# Editing a minibinder against a Bacillota histidine kinase

The target is a histidine kinase from Bacillota, possibly a single domain of it.

Target sequence: MNGAVEMERDRECRLLLNDLNDILSEQCLEQRVRCRYLNDPVQELAECINQLLDICERAVTMTLDIENDYRTMRAELQSNIRNPLSCIKTSCFLINSLAEKENIQSEKLQEYLQIIETAAEDIESTLK

Starting binder sequence: MLDDEEEELLEEFAEPSSRVVKLGKKLAKFGGEASEELIELALRLIDAVQDPVVEPIRRRRRRR

Computed backbone of the complex, before any changes:
Amino acid sequence: MNGAVEMERDRECRLLLNDLNDILSEQCLEQRVRCRYLNDPVQELAECINQLLDICERAVTMTLDIENDYRTMRAELQSNIRNPLSCIKTSCFLINSLAEKENIQSEKLQEYLQIIETAAEDIESTLK
Amino acid sequence: MLDDEEEELLEEFAEPSSRVVKLGKKLAKFGGEASEELIELALRLIDAVQDPVVEPIRRRRRRR
Repeated sequence: MNGAVEMERDRECRLLLNDLNDILSEQCLEQRVRCRYLNDPVQELAECINQLLDICERAVTMTLDIENDYRTMRAELQSNIRNPLSCIKTSCFLINSLAEKENIQSEKLQEYLQIIETAAEDIESTLK
Repeated sequence: MLDDEEEELLEEFAEPSSRVVKLGKKLAKFGGEASEELIELALRLIDAVQDPVVEPIRRRRRRR
């Protein structure tokens, strides 16, 4: 009688082991182990393994969502900042052109335009 | 939102990981190659979740 119980427990452990091995070796985290065992410790273990697999699947999904959110945020930042930077650079070019056209020679004007261009370049490098 | 999902994941992890350890002690009393291999593989599954997922979440909570 005890030998038959031990043989059935060993058989059920081997079935559960095979299921878990198949899932992990193929990395199929959508699969679950069998969860209909007569031996109570084996049944409880199968339930725990499936709960851990649920957590693994959610953790992978959460990691992918974080990566996608980062890519989306970076793309939005680049889009929202590129247009103002382009306007700043164009305005600096137009101011230089106007100063040349009207023969305005001012060290302060050149200094201020250089400060503006440097700030725009610093912002662009932040977008990298 | 991510903090809520992280908190839920930590809560869901605690019970099954603890039960695997307790079941491992119970099954170890009976012995057998299949049960030992199964418990080792289940413990590796716990480590595979704990190291890359649970521990980073716990570190962020401790800093706050």

All structures and outcomes here are computed predictions, not measurements.

## The central faces of the two helices

Step 1 makes the edit E12F, and the binder is predicted to bind much more loosely. In helix 1, E12 rests against target I55 and forms a salt bridge with target R58. Phenylalanine keeps only the I55 contact, and binder E6 and K26 also lose contacts. An aromatic ring may suit this charged spot poorly. The starting sequence remains the working design.

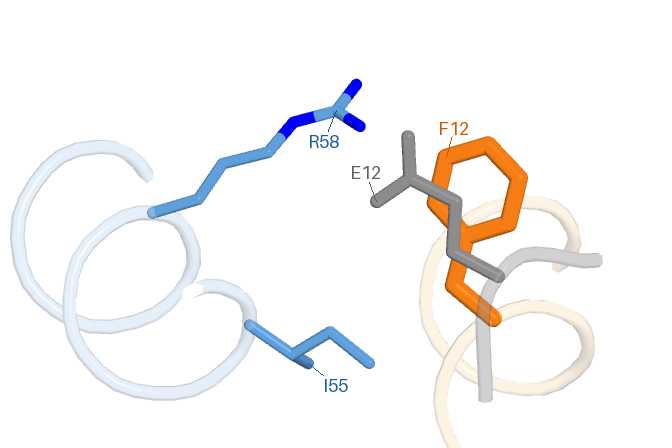
E12F beside target I55 and R58, with the old side chain gray, the new one orange and target residues blue. Dashes in these pictures mark polar contacts in a single prediction; the text follows the consensus of the predictions, so the two can differ.

Step 2, F13L, brings a predicted decline in affinity. Binder F13 lies against target L52 and I55, whereas leucine reaches only I55. The shorter side chain probably fills this hydrophobic patch less well, and the edit is dropped.

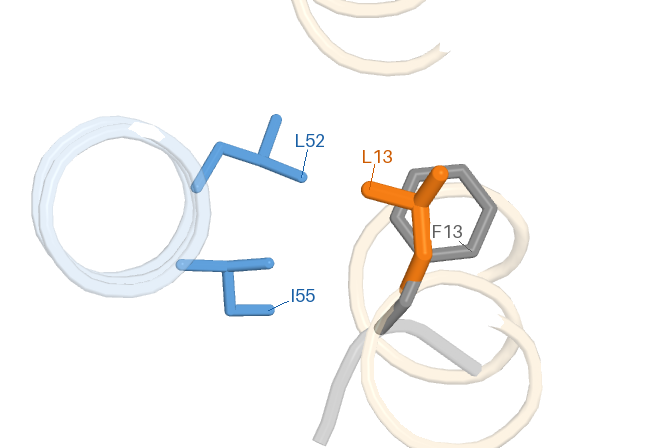
F13L beside target L52 and I55.

In step 3, the binder with A42L is a stronger predicted hit. In helix 2, A42 touches only target I49; leucine adds target L45. Nearby, binder V20 gains target C48 and L52, although a few other contacts disappear. The larger hydrophobic side chain plausibly fills space that alanine leaves empty. A42L enters the working design.

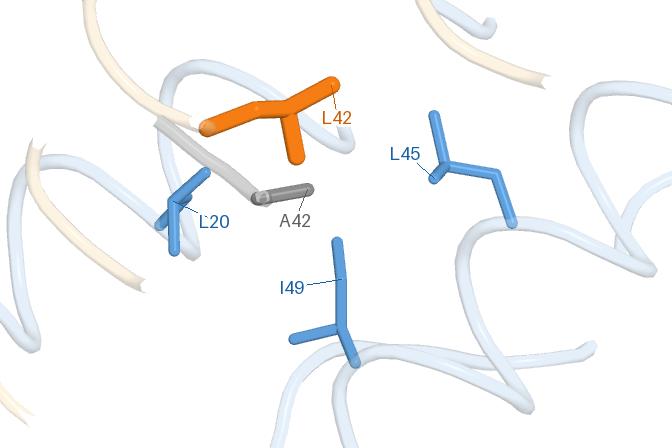
A42L with target L20, L45 and I49.

For step 4, L9F, the binding outlook is strongly negative in the model. Binder L9, early in helix 1, now contacts target R58 and A59. Phenylalanine shifts to I55 and A59, while binder F13 loses its own contact with I55. The ring may displace its neighbor, and L9 stays.

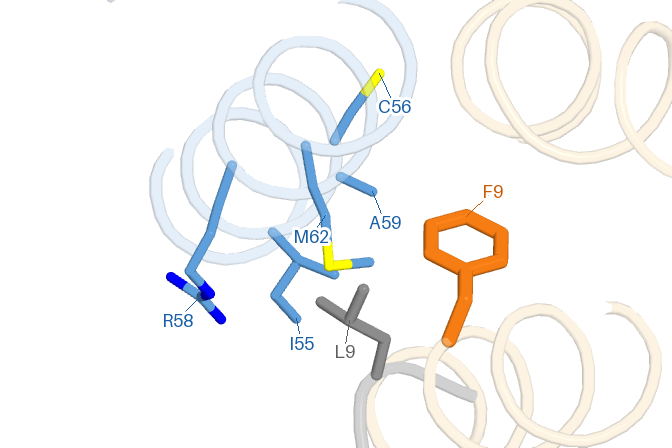
L9F with target I55, C56, R58, A59 and M62.

## The turn between the helices

Once E33Y+A34Y+L38W is introduced in step 5, the binder is expected to bind about as before. At the start of helix 2, Y33 only grazes the target and Y34 finds no steady partner. W38 extends leucine's contact with target L45 to L16 and L17, but binder L41 loses target L20, N21 and L24. Gains and losses may cancel, and the working design is unchanged.

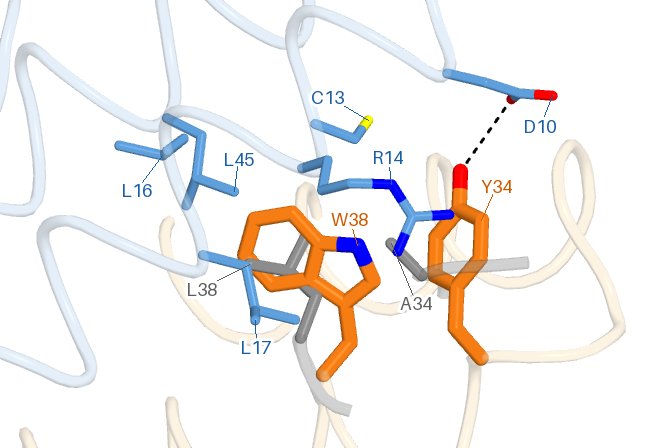
L38W and A34Y with target D10, C13, R14, L16, L17 and L45.

Step 6, L27F, gives a steep decline in predicted affinity. Binder L27, late in helix 1, sits among target R9, C13, P41 and V42. Phenylalanine trades R9 for L45, while binder V20 loses target L45 and L52. The site seems sized for leucine, with a ring disturbing the packing farther along the helix. The edit is discarded.

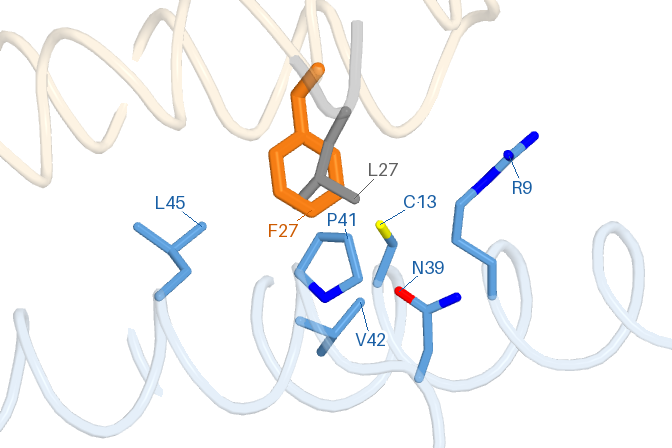
L27F with target R9, C13, N39, P41, V42 and L45.

## Helix 1 and its surroundings

In step 7, the binder with F13Y+R19Q+R60K is a far weaker predicted hit. The original residues touch target L52 and I55 (F13), E44 and C48 (R19), and I66 (R60). Tyrosine brings a hydroxyl to a hydrophobic patch, and glutamine cannot keep the salt bridge with E44. The variant cannot be placed reliably on the target, so no single edit can be blamed, and none is kept.

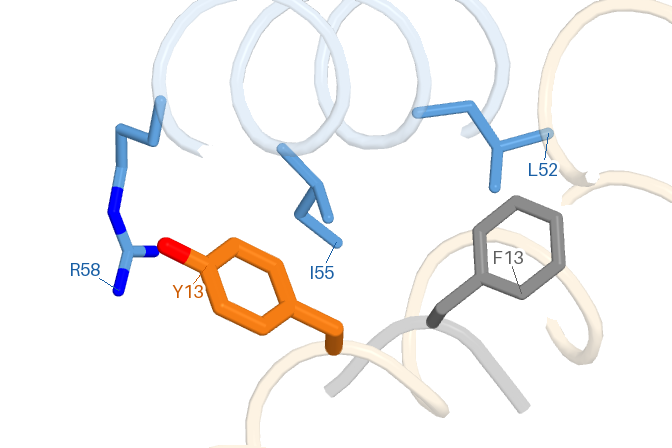
F13Y, laid onto the earlier design's pose, with target L52, I55 and R58.

The predicted outlook for step 8, F13M+F30K+E37R, is neutral. Flexible M13 keeps target L52 and I55 and adds C56. K30 still lies against target R9, now bringing a like charge, and R37 gives up glutamate's salt bridge with target R14. Methionine may offset the poorer charge pairing, but its effect is not isolated. The working design stands.

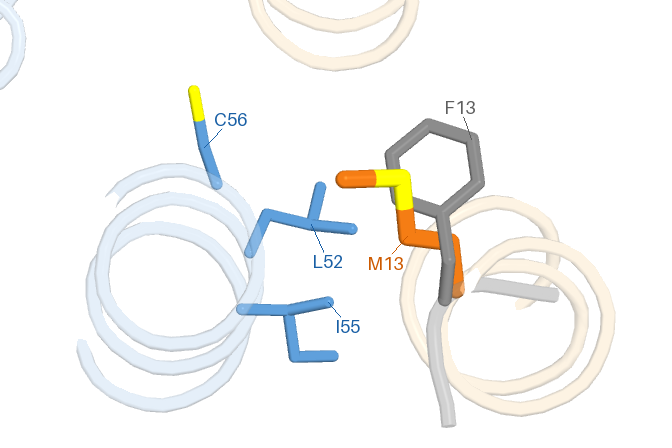
F13M with target L52, I55 and C56.

With L23H in step 9, the binder is modelled as binding much more loosely. Histidine touches the same target residues as leucine, E44 and L45, but binder V20 loses target C48 and L52, and F13 loses target I55. A polar ring probably fits poorly against L45 and unsettles helix 1. Leucine is retained.

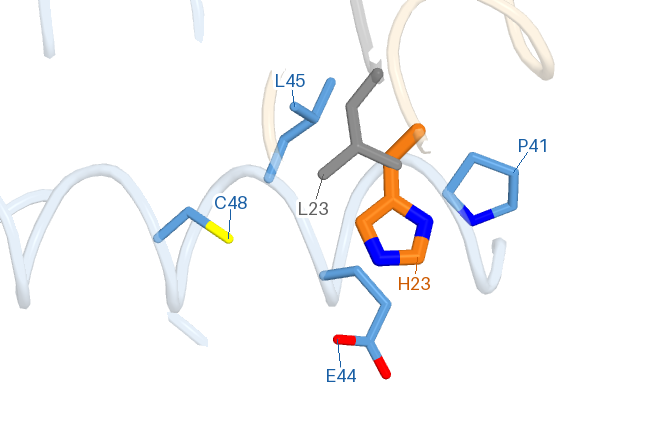
L23H with target P41, E44, L45 and C48.

Step 10, L9Q, lowers predicted affinity and is set aside. Glutamine leaves target R58 and A59 and merely brushes M62. Together with L9F, this suggests that the position needs both hydrophobicity and moderate size.

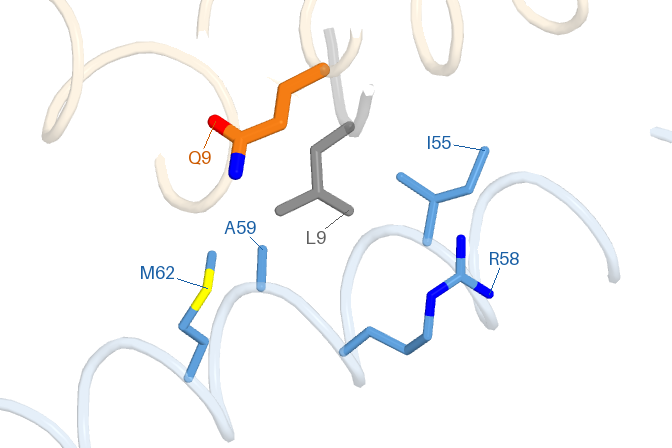
L9Q with target I55, R58, A59 and M62.

Step 11 tries F13L again, now alongside L42, and yields a weaker predicted hit. This time leucine keeps both target L52 and I55, so its partners do not explain the result. Binder L9, V53 and R60 each lose a contact, perhaps reflecting a looser overall fit. F13 stays.

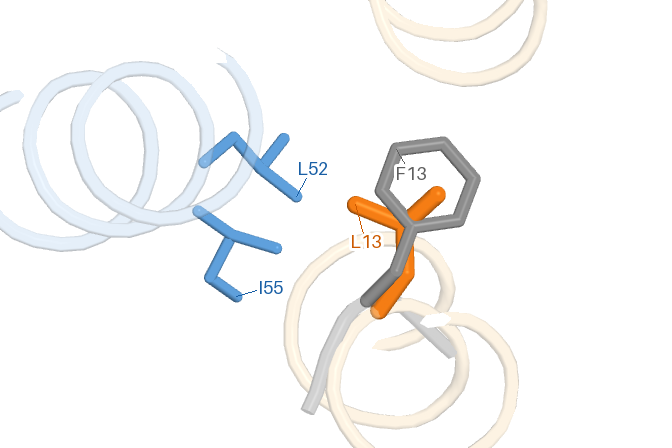
F13L against target L52 and I55.

For step 12, S17Y+V20T+E37M, the predicted outlook is strongly negative, and the edits are dropped. Tyrosine adds bulk where S17 skims target L52. Threonine puts a hydroxyl where V20 meets target L45, C48 and L52, and methionine removes the salt bridge to target R14. Any of these could matter, and no dependable bound arrangement emerges to distinguish them.

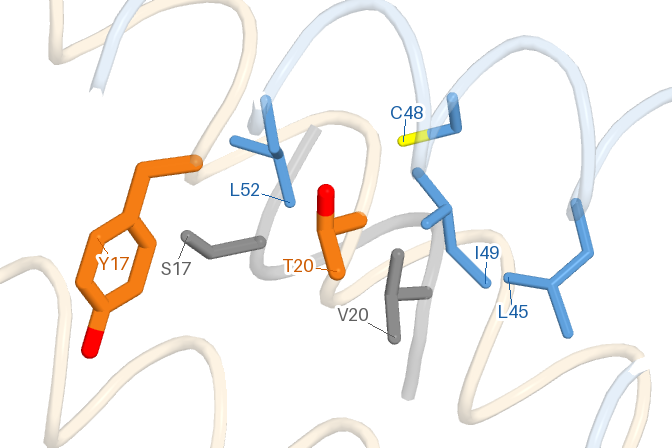
V20T and S17Y with target L45, C48, I49 and L52.

After L9S+F30Y+E33Y in step 13, the binder is expected to bind far more loosely, again with its placement uncertain. Serine removes most of the side chain that meets target R58 and A59, while the tyrosines replace residues near target R9 and R14. The result agrees with a need for hydrophobic bulk at binder position 9, without isolating it. The working design is unchanged.

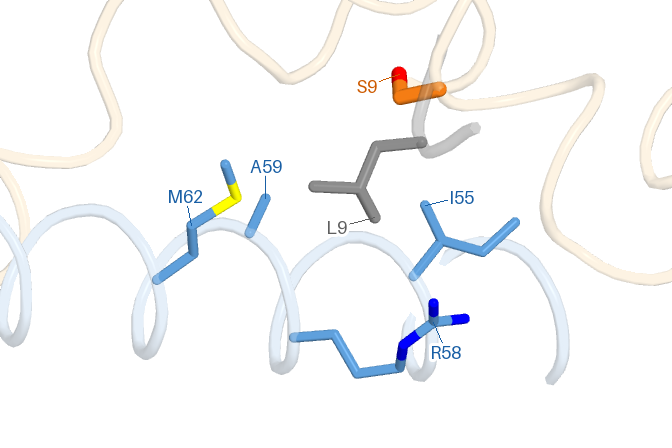
L9S, laid onto the earlier design's pose, with target I55, R58, A59 and M62.

## The two ends of the interface

Step 14, P56F, improves predicted affinity. Binder P56, late in helix 2, scarcely reaches target T63, whereas phenylalanine lies against M62 and I66. Binder L45 also gains target L52 and L53, though binder L2 and L9 lose contacts. The ring probably covers an underused hydrophobic surface, and removing proline may steady the helix. P56F joins the working design.

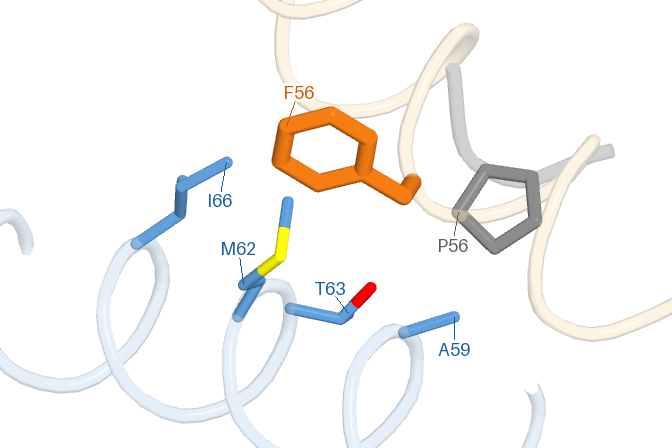
P56F with target A59, M62, T63 and I66.

In step 15, the binder with P16A+F30M+R59E is a stronger predicted hit. A16 keeps proline's contacts with target Q51 and L52, and alanine generally favors a helix. M30 stays against target R9 and adds a backbone hydrogen bond, while binder A34 gains one to target D10. E59 exchanges a salt bridge with target E67 for packing against T63, I66 and E67, despite the like charge. The credit cannot be divided, and all three edits are carried forward.

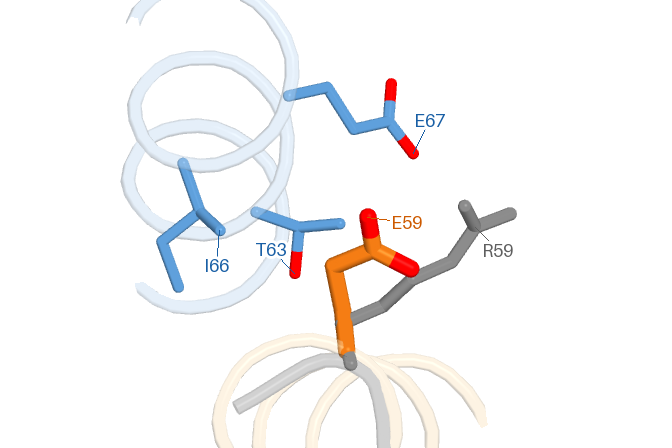
R59E with target T63, I66 and E67.

The computed outlook for step 16, E12K+G31S+R63H, is neutral. K12 touches target I55 and brings a like charge near R58, but binder E8 takes over the salt bridge, which may cushion the change. In the loop, S31 hydrogen bonds to target D10, replacing glycine's backbone bond to R9. H63 keeps arginine's contacts with target I66 and Y70. These edits are not adopted.

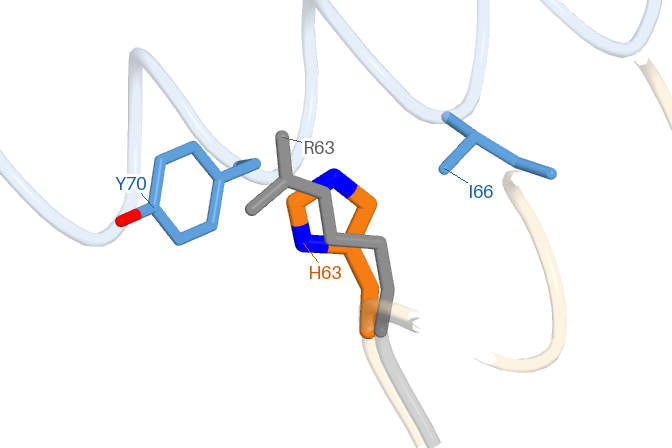
R63H with target I66 and Y70.

With M30D in step 17, the binder is predicted to bind about as before. Aspartate forms a salt bridge with target R9 in place of methionine's packing and backbone bond, while binder A34 loses target D10, C13 and R14. The new charge pair seems only to balance these losses, and M30 stays.

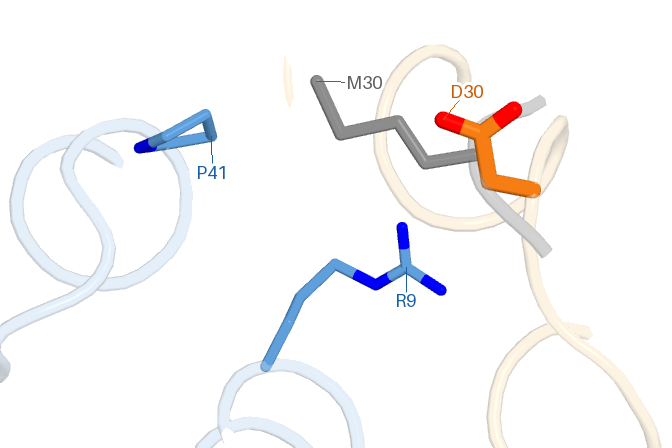
M30D with target R9 and P41.

## What the target asks of a binder

The best design carries P16A+F30M+A42L+P56F+R59E. It is predicted to bind far better than the starting binder, with a confidently modelled interface.

Final binder sequence: MLDDEEEELLEEFAEASSRVVKLGKKLAKMGGEASEELIELLLRLIDAVQDPVVEFIRERRRRR

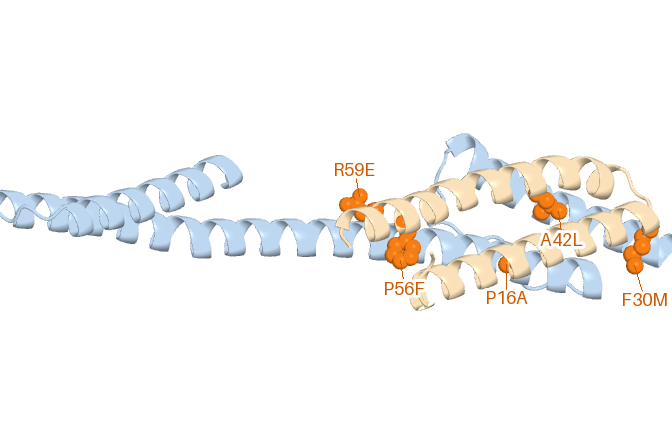
The final complex, with the target pale blue, the binder pale orange and side chains that differ from the start as orange spheres.

The predictions favor a long hydrophobic face fitted closely to the target's helices. On binder helix 1, they favor leucine at 9, 23 and 27 and phenylalanine at 13, with V20 meeting target L45, C48 and L52. On helix 2, binder L38, L41, L45 and V49 continue this face. Added bulk is favored at two small residues: leucine at 42, against target L45 and I49, and phenylalanine at 56, against target M62 and I66.

At the edges, the model keeps binder E12 and E37 paired with target R58 and R14, although combined edits show that neither pairing is indispensable. A16, M30 and E59 are supported only as a group. The predictions argue against phenylalanine at binder positions 9, 12 and 27, polar replacements at 9 and 23, and shortening F13 to leucine.